Editing a minibinder against a helix-turn-helix domain-containing protein

The target was a helix-turn-helix domain-containing protein from an Actinomycetes bacterium.

Target sequence: MRVRIRKGQDLSAALAAGRRQLGLTQAELAERAGVTRDYIGDLESGELGMRVTRLLRVLGELGAEISLTLPDAPDTPRAPDGAEAPDA

Starting binder sequence: PSVEERAAVRAQRILRSLLEEEGRARAARGEPPGEFTVADMIEFVDGIFAIIRALGNMTVDVRLRFRRRQ

Predicted structure:
Amino acid sequence: MRVRIRKGQDLSAALAAGRRQLGLTQAELAERAGVTRDYIGDLESGELGMRVTRLLRVLGELGAEISLTLPDAPDTPRAPDGAEAPDA
Amino acid sequence: PSVEERAAVRAQRILRSLLEEEGRARAARGEPPGEFTVADMIEFVDGIFAIIRALGNMTVDVRLRFRRRQ
């Protein structure tokens, strides 16, 4: 699956998806990457989303377009029988 | 190195180069530093790419559009 990264939310979603597919916690990923766990948490939560969006805007003005290609999810786990959660 | 790692290294170099050039352009324009400087942007790029490389399950691509002005 290929995702164009235009806003901070696009990056946040892509990083979280990639981490989840590997079964890694934020702390485990931080250790592998040499960054703090808080940094990963802030990126994935969208807390840094405005800074990422500002960065992407500057890069776009400079002519750069960024895309990420992720492995496709094979199947999503199903909710229990009859219990679709309409959470936001 | 993996395909994903080579792509990340290349993409990071491209983005850093663009930002360094923008930093020089801002200085030439006399632009005062703001709260999100080019140096801050480069640091942010470096951190994001450290995460991408540690994941290893995604390929990053950077395309450069040709600018009309040049």

All structures here were computed rather than measured, so every effect on binding is a prediction.

1. The first variant made A54->L, V60->F and R67->A in the starting binder. A54 had rested against target R32 and A33, V60 had met target L68, and R67 had grazed target E61 and L62. The set was a predicted loss for binding and was dropped. L54 and F60 kept the old partners, F60 added target I66, and A67 made no lasting contact. Elsewhere, binder F44 lost target Y39 and binder I51 lost target V35, so the added bulk may have shifted the binder's second helix.

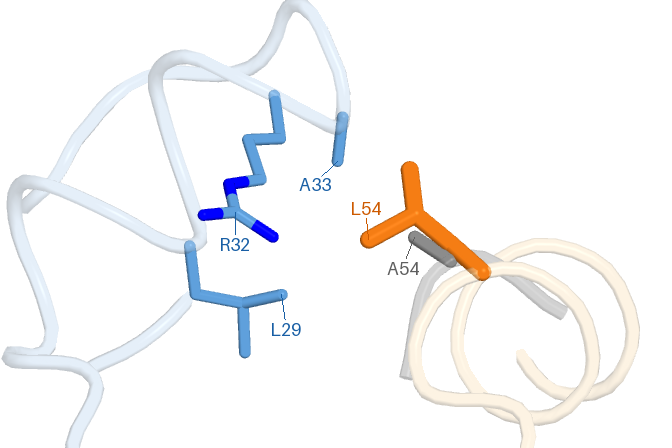
A54->L near target L29, R32 and A33, with the old side chain gray, the new one orange and target residues blue. In every panel, a dashed line is a polar contact in that particular model; some don't hold up in repeat predictions, and the text doesn't count them.

2. L15->A, R26->N and L55->I came together. In the binder's first helix, L15 had packed against target L59 and I66 while R26 skimmed target V58; in its second, L55 had met target R19, L22 and L29. Carrying these edits, the modelled complex appeared far less stable than that of the current lead, still the starting design. The binder could not be placed reliably. Lost hydrophobic packing was a plausible cause, though no edit was isolated.

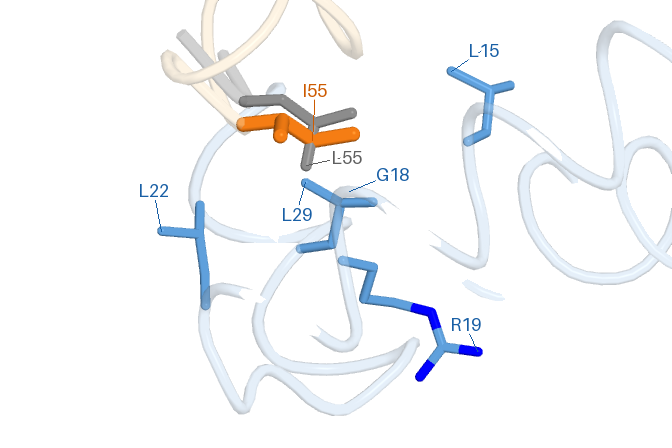
Binder L55->I with target L15, G18, R19, L22 and L29.

3. F44->M replaced a ring on the second helix that had touched target Y39, L43, L48, R51 and V52. The edit improved predicted binding, and this variant became the current lead. M44 kept target R51 and V52, gave up the others and reached target L55. A flexible, nonpolar methionine probably fitted this patch more comfortably than a rigid ring, despite having fewer neighbors.

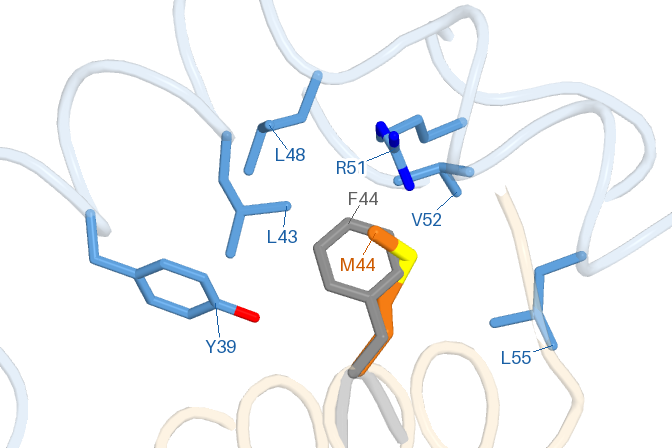
F44->M with target Y39, L43, L48, R51, V52 and L55.

4. F66->Y added a hydroxyl to a loop residue that had leaned on target G63. Relative to the current lead, predicted binding persisted essentially unchanged, and the edit was not kept. Y66 had no stable partner, which suggested that the original contact contributed little.

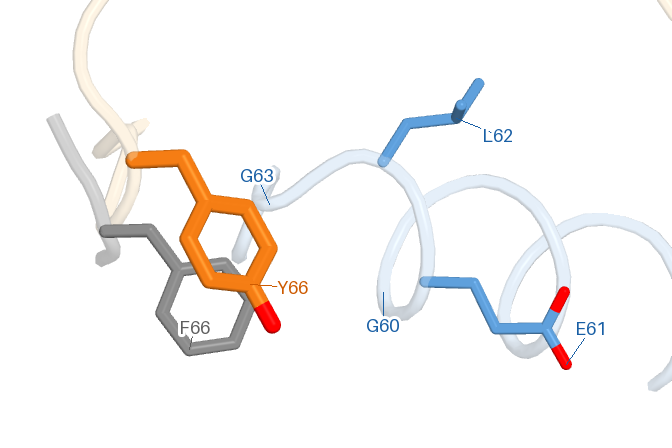
F66->Y beside target G60, E61, L62 and G63.

5. R63->K exchanged one positive side chain for another on the binder's strand, where R63 had formed a backbone hydrogen bond with target E65. The edit was roughly binding-neutral in the prediction and was not adopted. K63 made the same bond, which required only main-chain atoms.

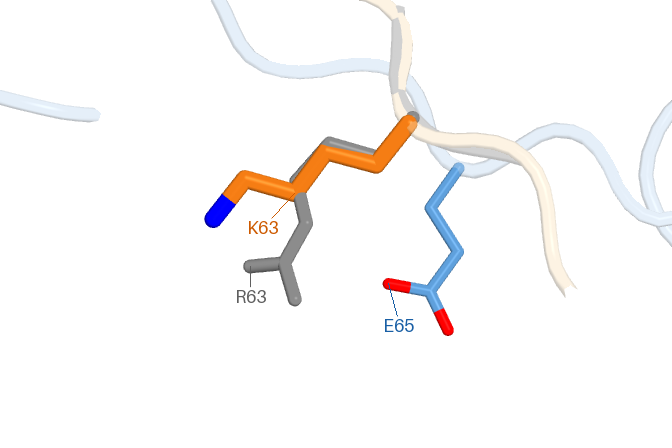
R63->K opposite target E65.

6. R63->N removed the charge at that same position paired with target E65. With asparagine there, the modelled complex appeared about as stable as the current lead, which stayed in place. The backbone bond survived again, so neither length nor positive charge seemed necessary here.

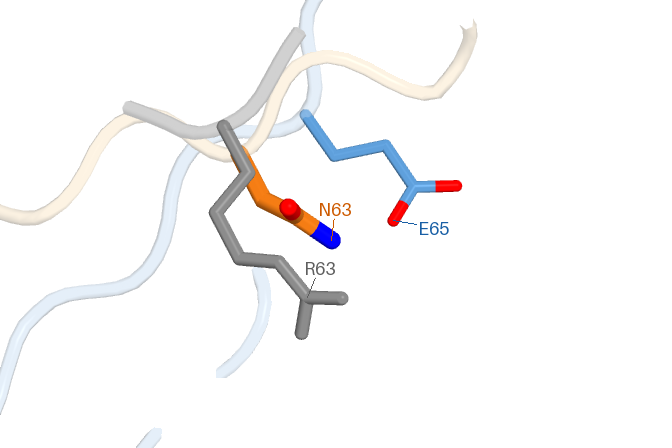
R63->N opposite target E65.

7. This variant combined L19->V, E35->A and L64->Y. Binder L19, on the first helix, had packed against target L55 and L59; loop residue E35 had brushed target R51; and strand residue L64 had covered target A64. The edits weakened predicted binding and were discarded. V19 scarcely reached the old partners, Y64 only grazed target G63, and A35 stayed marginal. Binder E22 moved from target L62 to V58, binder L18 met target L59, and binder D40 formed a salt bridge with target R51. These additions apparently could not repay the looser packing at positions 19 and 64.

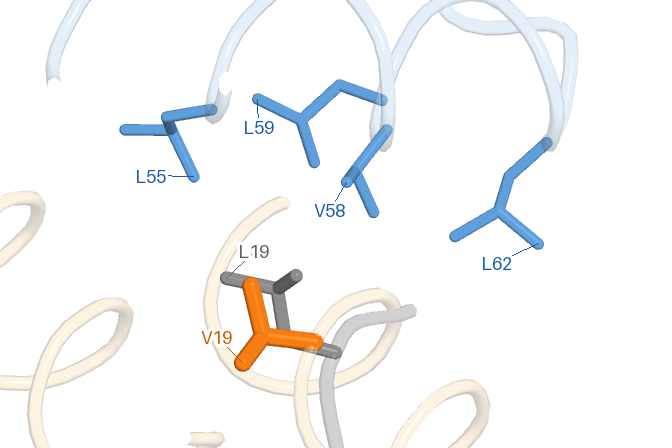
L19->V with target L55, V58, L59 and L62.

8. Next came F36->L, V62->I and R69->Y. Binder F36, in the loop between the helices, had lain across target R51, R54 and L55; V62 had lightly touched target A64, E65 and I66; and R69 had no regular partner. Computed binding remained about level with the current lead, so nothing was carried forward. L36 retained only target R54, I62 packed against target I66, Y69 stayed free, and binder E35 gained a salt bridge to target R54. Gains and losses may have cancelled.

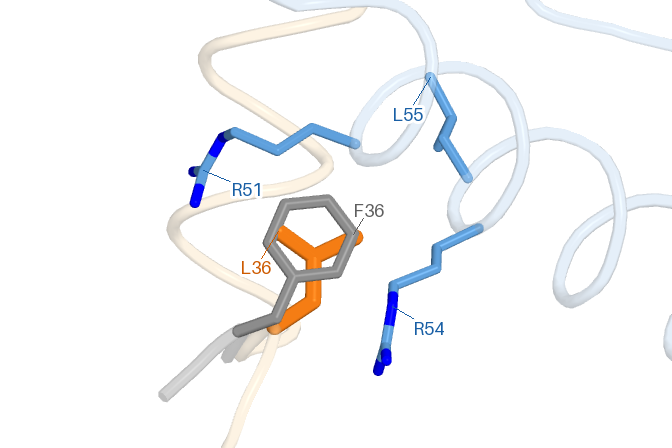
F36->L with target R51, R54 and L55.

9. D61->L put a nonpolar side chain on a strand residue whose backbone had bonded to target S67. The edit was predicted to be about neutral for binding and was set aside. The bond remained, while binder A50 picked up target A33 and binder M58 picked up target L15. As at position 63, the backbone seemed to matter more than the side chain.

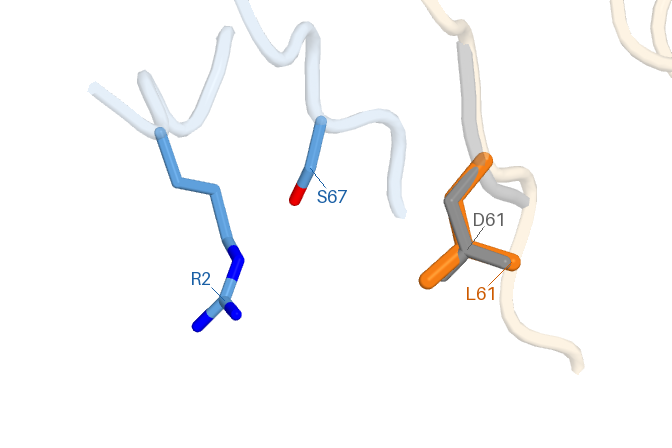
D61->L near target R2 and S67.

10. N57->K, M58->E and R63->S altered the strand and the loop leading into it. Binder N57 had hydrogen-bonded to the backbone of target G18 and nestled among target G18, L22 and P71. M58 had packed against target L68 and L70, and R63 had paired with target E65. Carrying these edits, the modelled complex appeared less stable than the current lead, which was retained. K57 had no steady partner, E58 merely brushed target P71, and S63 paired with target S67 instead. Binder T59 and D61 lost their backbone bonds to the target, and binder L64 left target A64. The strand had slipped out of register, perhaps because charged residues suited the loop's largely nonpolar surroundings poorly.

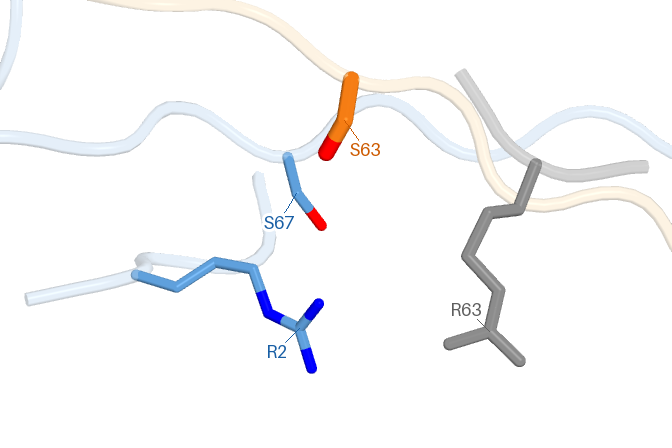
R63->S near target R2 and S67, with the old binder superposed on the new pose.

11. R69->Q neutralized a residue near the binder's end that had made no consistent contact. The edit had no appreciable effect on predicted binding and was not kept. Q69 was equally unengaged, as expected for a position outside the interface.

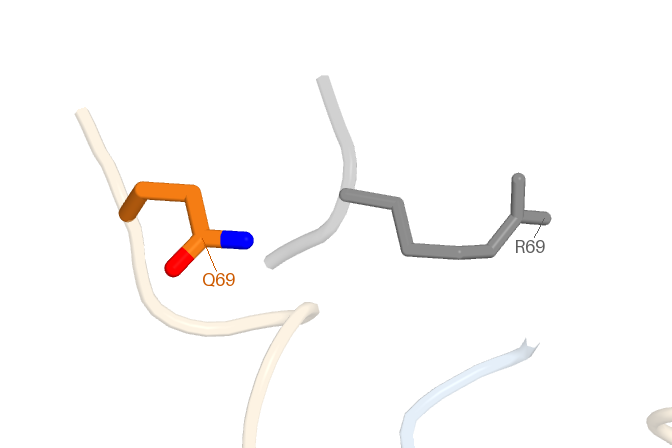
R69->Q, with the old binder superposed on the new pose and no target residue near enough to draw.

12. E35->N shortened and neutralized the loop residue that had just reached target R51. Relative to the current lead, predicted binding held about steady, and the edit was left behind. N35 grazed target R54 instead, apparently trading one marginal contact for another.

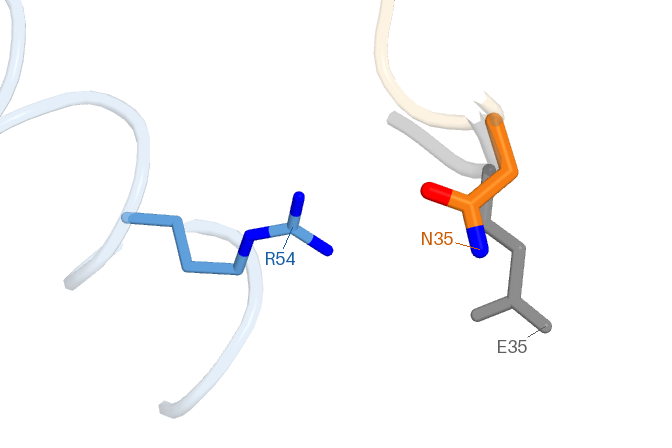
E35->N beside target R54.

13. L15->R, V60->I and D61->Y were made together. Binder L15 had sat against target L59 and I66, V60 had met target L68, and D61 had paired with target S67. The combination was a large predicted loss for binding and was rejected. No dependable arrangement of the complex emerged, so new contacts could not be read. A charge facing two hydrophobic side chains was the likeliest cause, although this variant alone could not establish that.

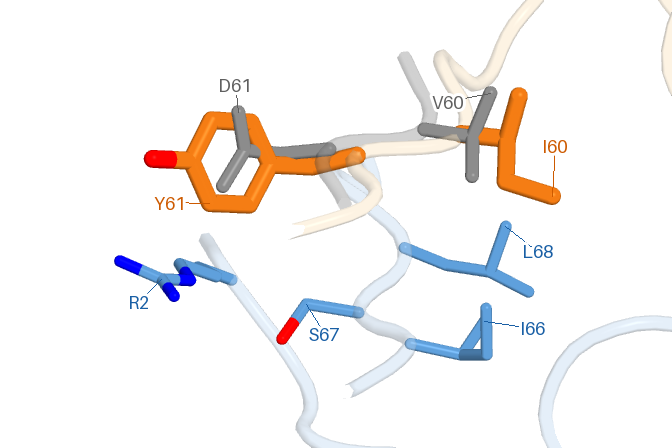
D61->Y and V60->I with target R2, I66, S67 and L68.

14. L15->K changed only the binder leucine facing target L59 and I66. With lysine there, the modelled complex appeared far less stable than the current lead, and the edit was dropped. Again the binder had no reliable placement, but this time a single edit was responsible. Alanine and arginine here had also accompanied large losses, suggesting that the site needed both nonpolar character and enough bulk.

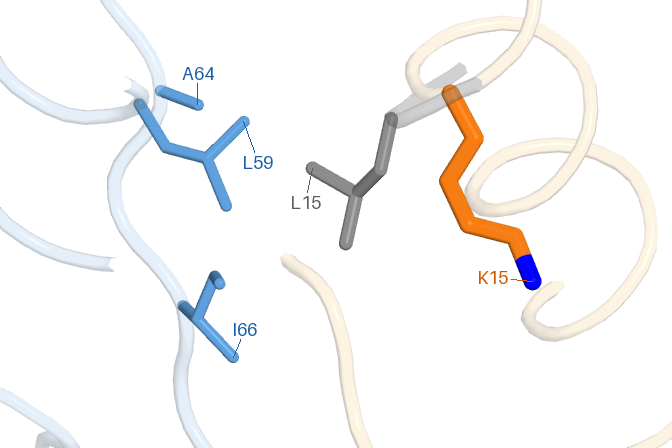
L15->K with target L59, A64 and I66, the variant superposed on the earlier design's pose.

15. This variant carried E35->D, D61->N and R67->P. Binder E35 had been in glancing contact with target R51, D61 had paired with target S67, and R67 had lacked a steady partner. The edits improved predicted binding, and all three joined M44 in the new current lead. D35 made a backbone hydrogen bond to target R51 and a salt bridge with target R54, N61 kept the strand pairing, and P67 stayed off the target. The shorter acid may have seated the loop better against these arginines, and proline may have stiffened the tail, but the contributions were not separated.

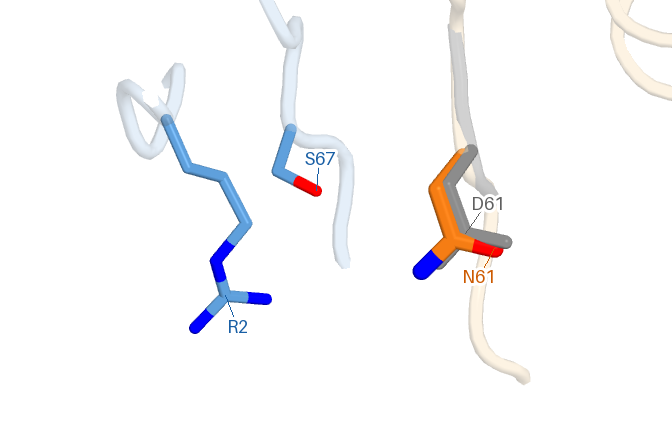
D61->N near target R2 and S67.

16. E22->I, I51->Q and R63->K followed. Binder E22 had rested on target L62; I51, on the second helix, had sat among target L15, L29, Y39 and I40; and R63 had paired with target E65. Relative to the current lead, predicted binding deteriorated, and the set was discarded. I22 and K63 preserved the old contacts and binder F66 gained target L62, but Q51 held only target I40. Since R63->K had been neutral alone, a polar amide in a hydrophobic pocket was the leading explanation, though I22 could not be excluded.

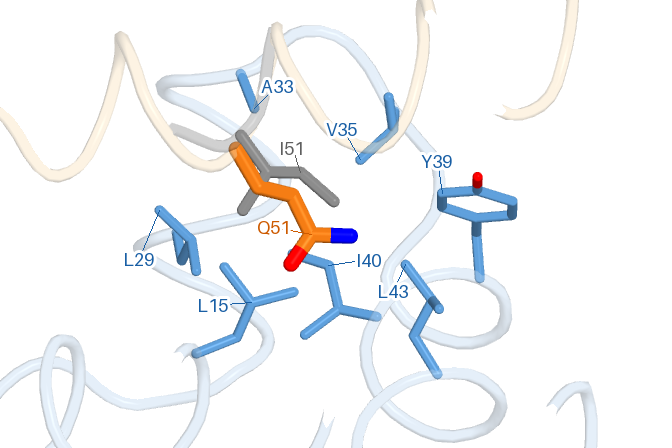
I51->Q among target residues including L15, L29, Y39 and I40.

17. G47->Q added a side chain to the second helix, where glycine had hardly reached target Y39. The edit was close to binding-neutral in the prediction and was not adopted. Q47 both packed against and hydrogen-bonded to target Y39. The cost of ordering and desolvating a flexible polar side chain may have offset these contacts.

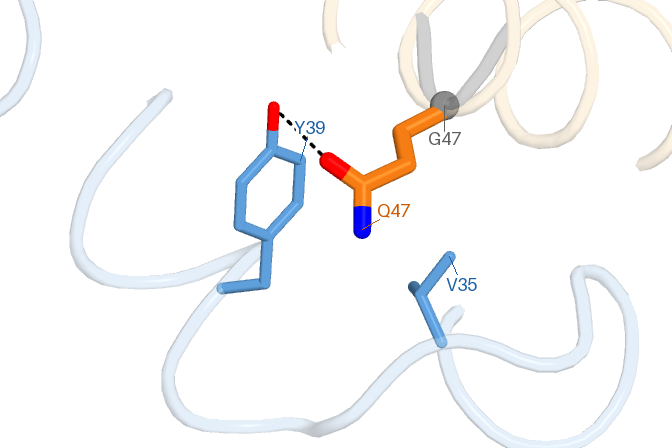
G47->Q beside target V35 and Y39.

18. F36->M, I51->L and L64->A exchanged nonpolar residues for other nonpolar ones. Binder F36 had covered target R51, R54 and L55; I51 had met target L15, L29, Y39 and I40; and L64 had met target A64. Carrying these edits, the modelled complex appeared less stable than the current lead, which stood. L51 kept all those neighbors and binder M58 gained target L15, but M36 lost target L55, and the new alanine only skimmed target G63 and A64. Thinner packing at 36 or 64 probably contributed.

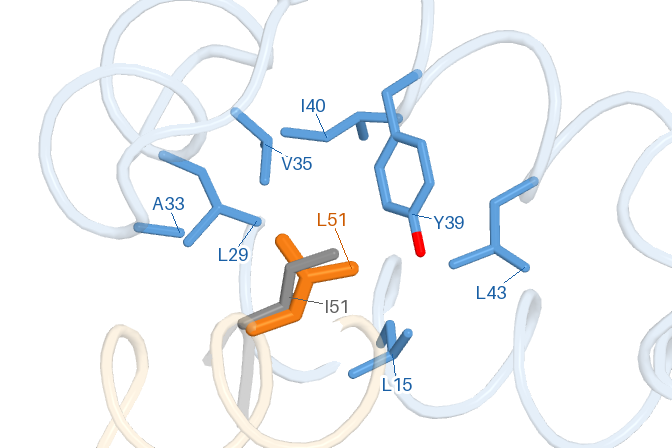
I51->L among target residues including L15, L29, Y39 and I40.

19. I48->F, N61->E and L64->N were combined. Binder I48, on the second helix, had touched target L11, N61 had paired with target S67, and L64 had packed against target A64. The edits weakened predicted binding and were not kept. F48 still met target L11, and E61 kept its pairing and added a salt bridge to target R2. However, N64 only brushed target L62 and G63, binder M44 lost target L55, and binder R65 stopped packing against target G63. Loss of the leucine or crowding by the ring could have outweighed the new charge pair.

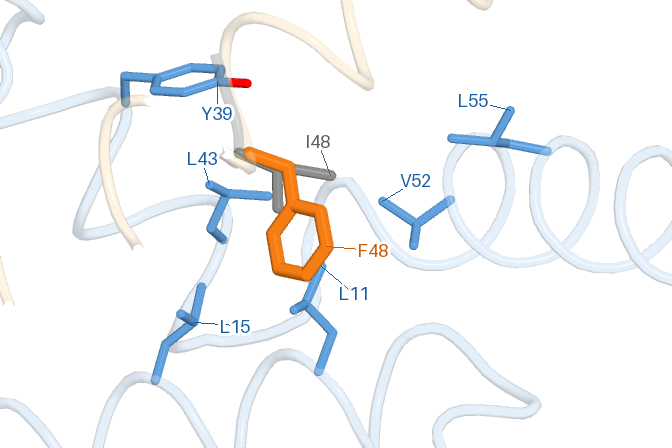
I48->F with target L11, L15, Y39, L43, V52 and L55.

The best design overall was variant 15, which carried E35->D, F44->M, D61->N and R67->P. It was predicted to bind better than the starting design, and its interface was modelled with confidence.

Final binder sequence: PSVEERAAVRAQRILRSLLEEEGRARAARGEPPGDFTVADMIEMVDGIFAIIRALGNMTVNVRLRFPRRQ

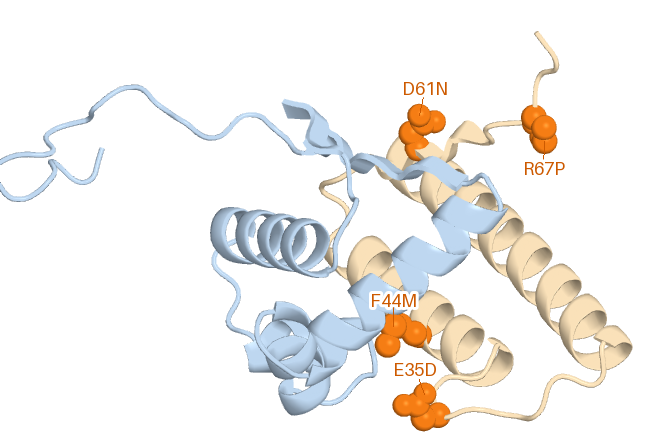
The whole final complex, with the target pale blue, the binder pale orange and side chains that differ from the start as orange spheres.

The predictions favored a binder that covered this target's hydrophobic surface with two helices and paired a strand with the target's strand. The clearest requirement was a sizeable nonpolar residue at binder position 15, where leucine met target L59 and I66. At binder position 44, methionine was preferred to phenylalanine. Combined edits gave less direct support for leucine at 19, isoleucine at 51 and leucine at 64, where every replacement accompanied weaker predicted binding. Binder F36, M41, V45, I48, L55 and V60 supplied further nonpolar packing, while N57 and M58 appeared to anchor the approach to the strand.

On the polar side, the favored design placed binder D35 by target R51 and R54, and paired the backbones of binder residues 59, 61, 63 and 65 with target T69, S67, E65 and G63. Binder positions 61 and 63 tolerated different side chains as long as that register held. The predictions argued against charge at binder position 15 and, more tentatively, against charges at 57 and 58, a polar residue at 51, or smaller side chains at 15, 19 and 64. An extra hydrogen bond or salt bridge did not reliably improve predicted binding, least of all when hydrophobic packing was lost alongside it.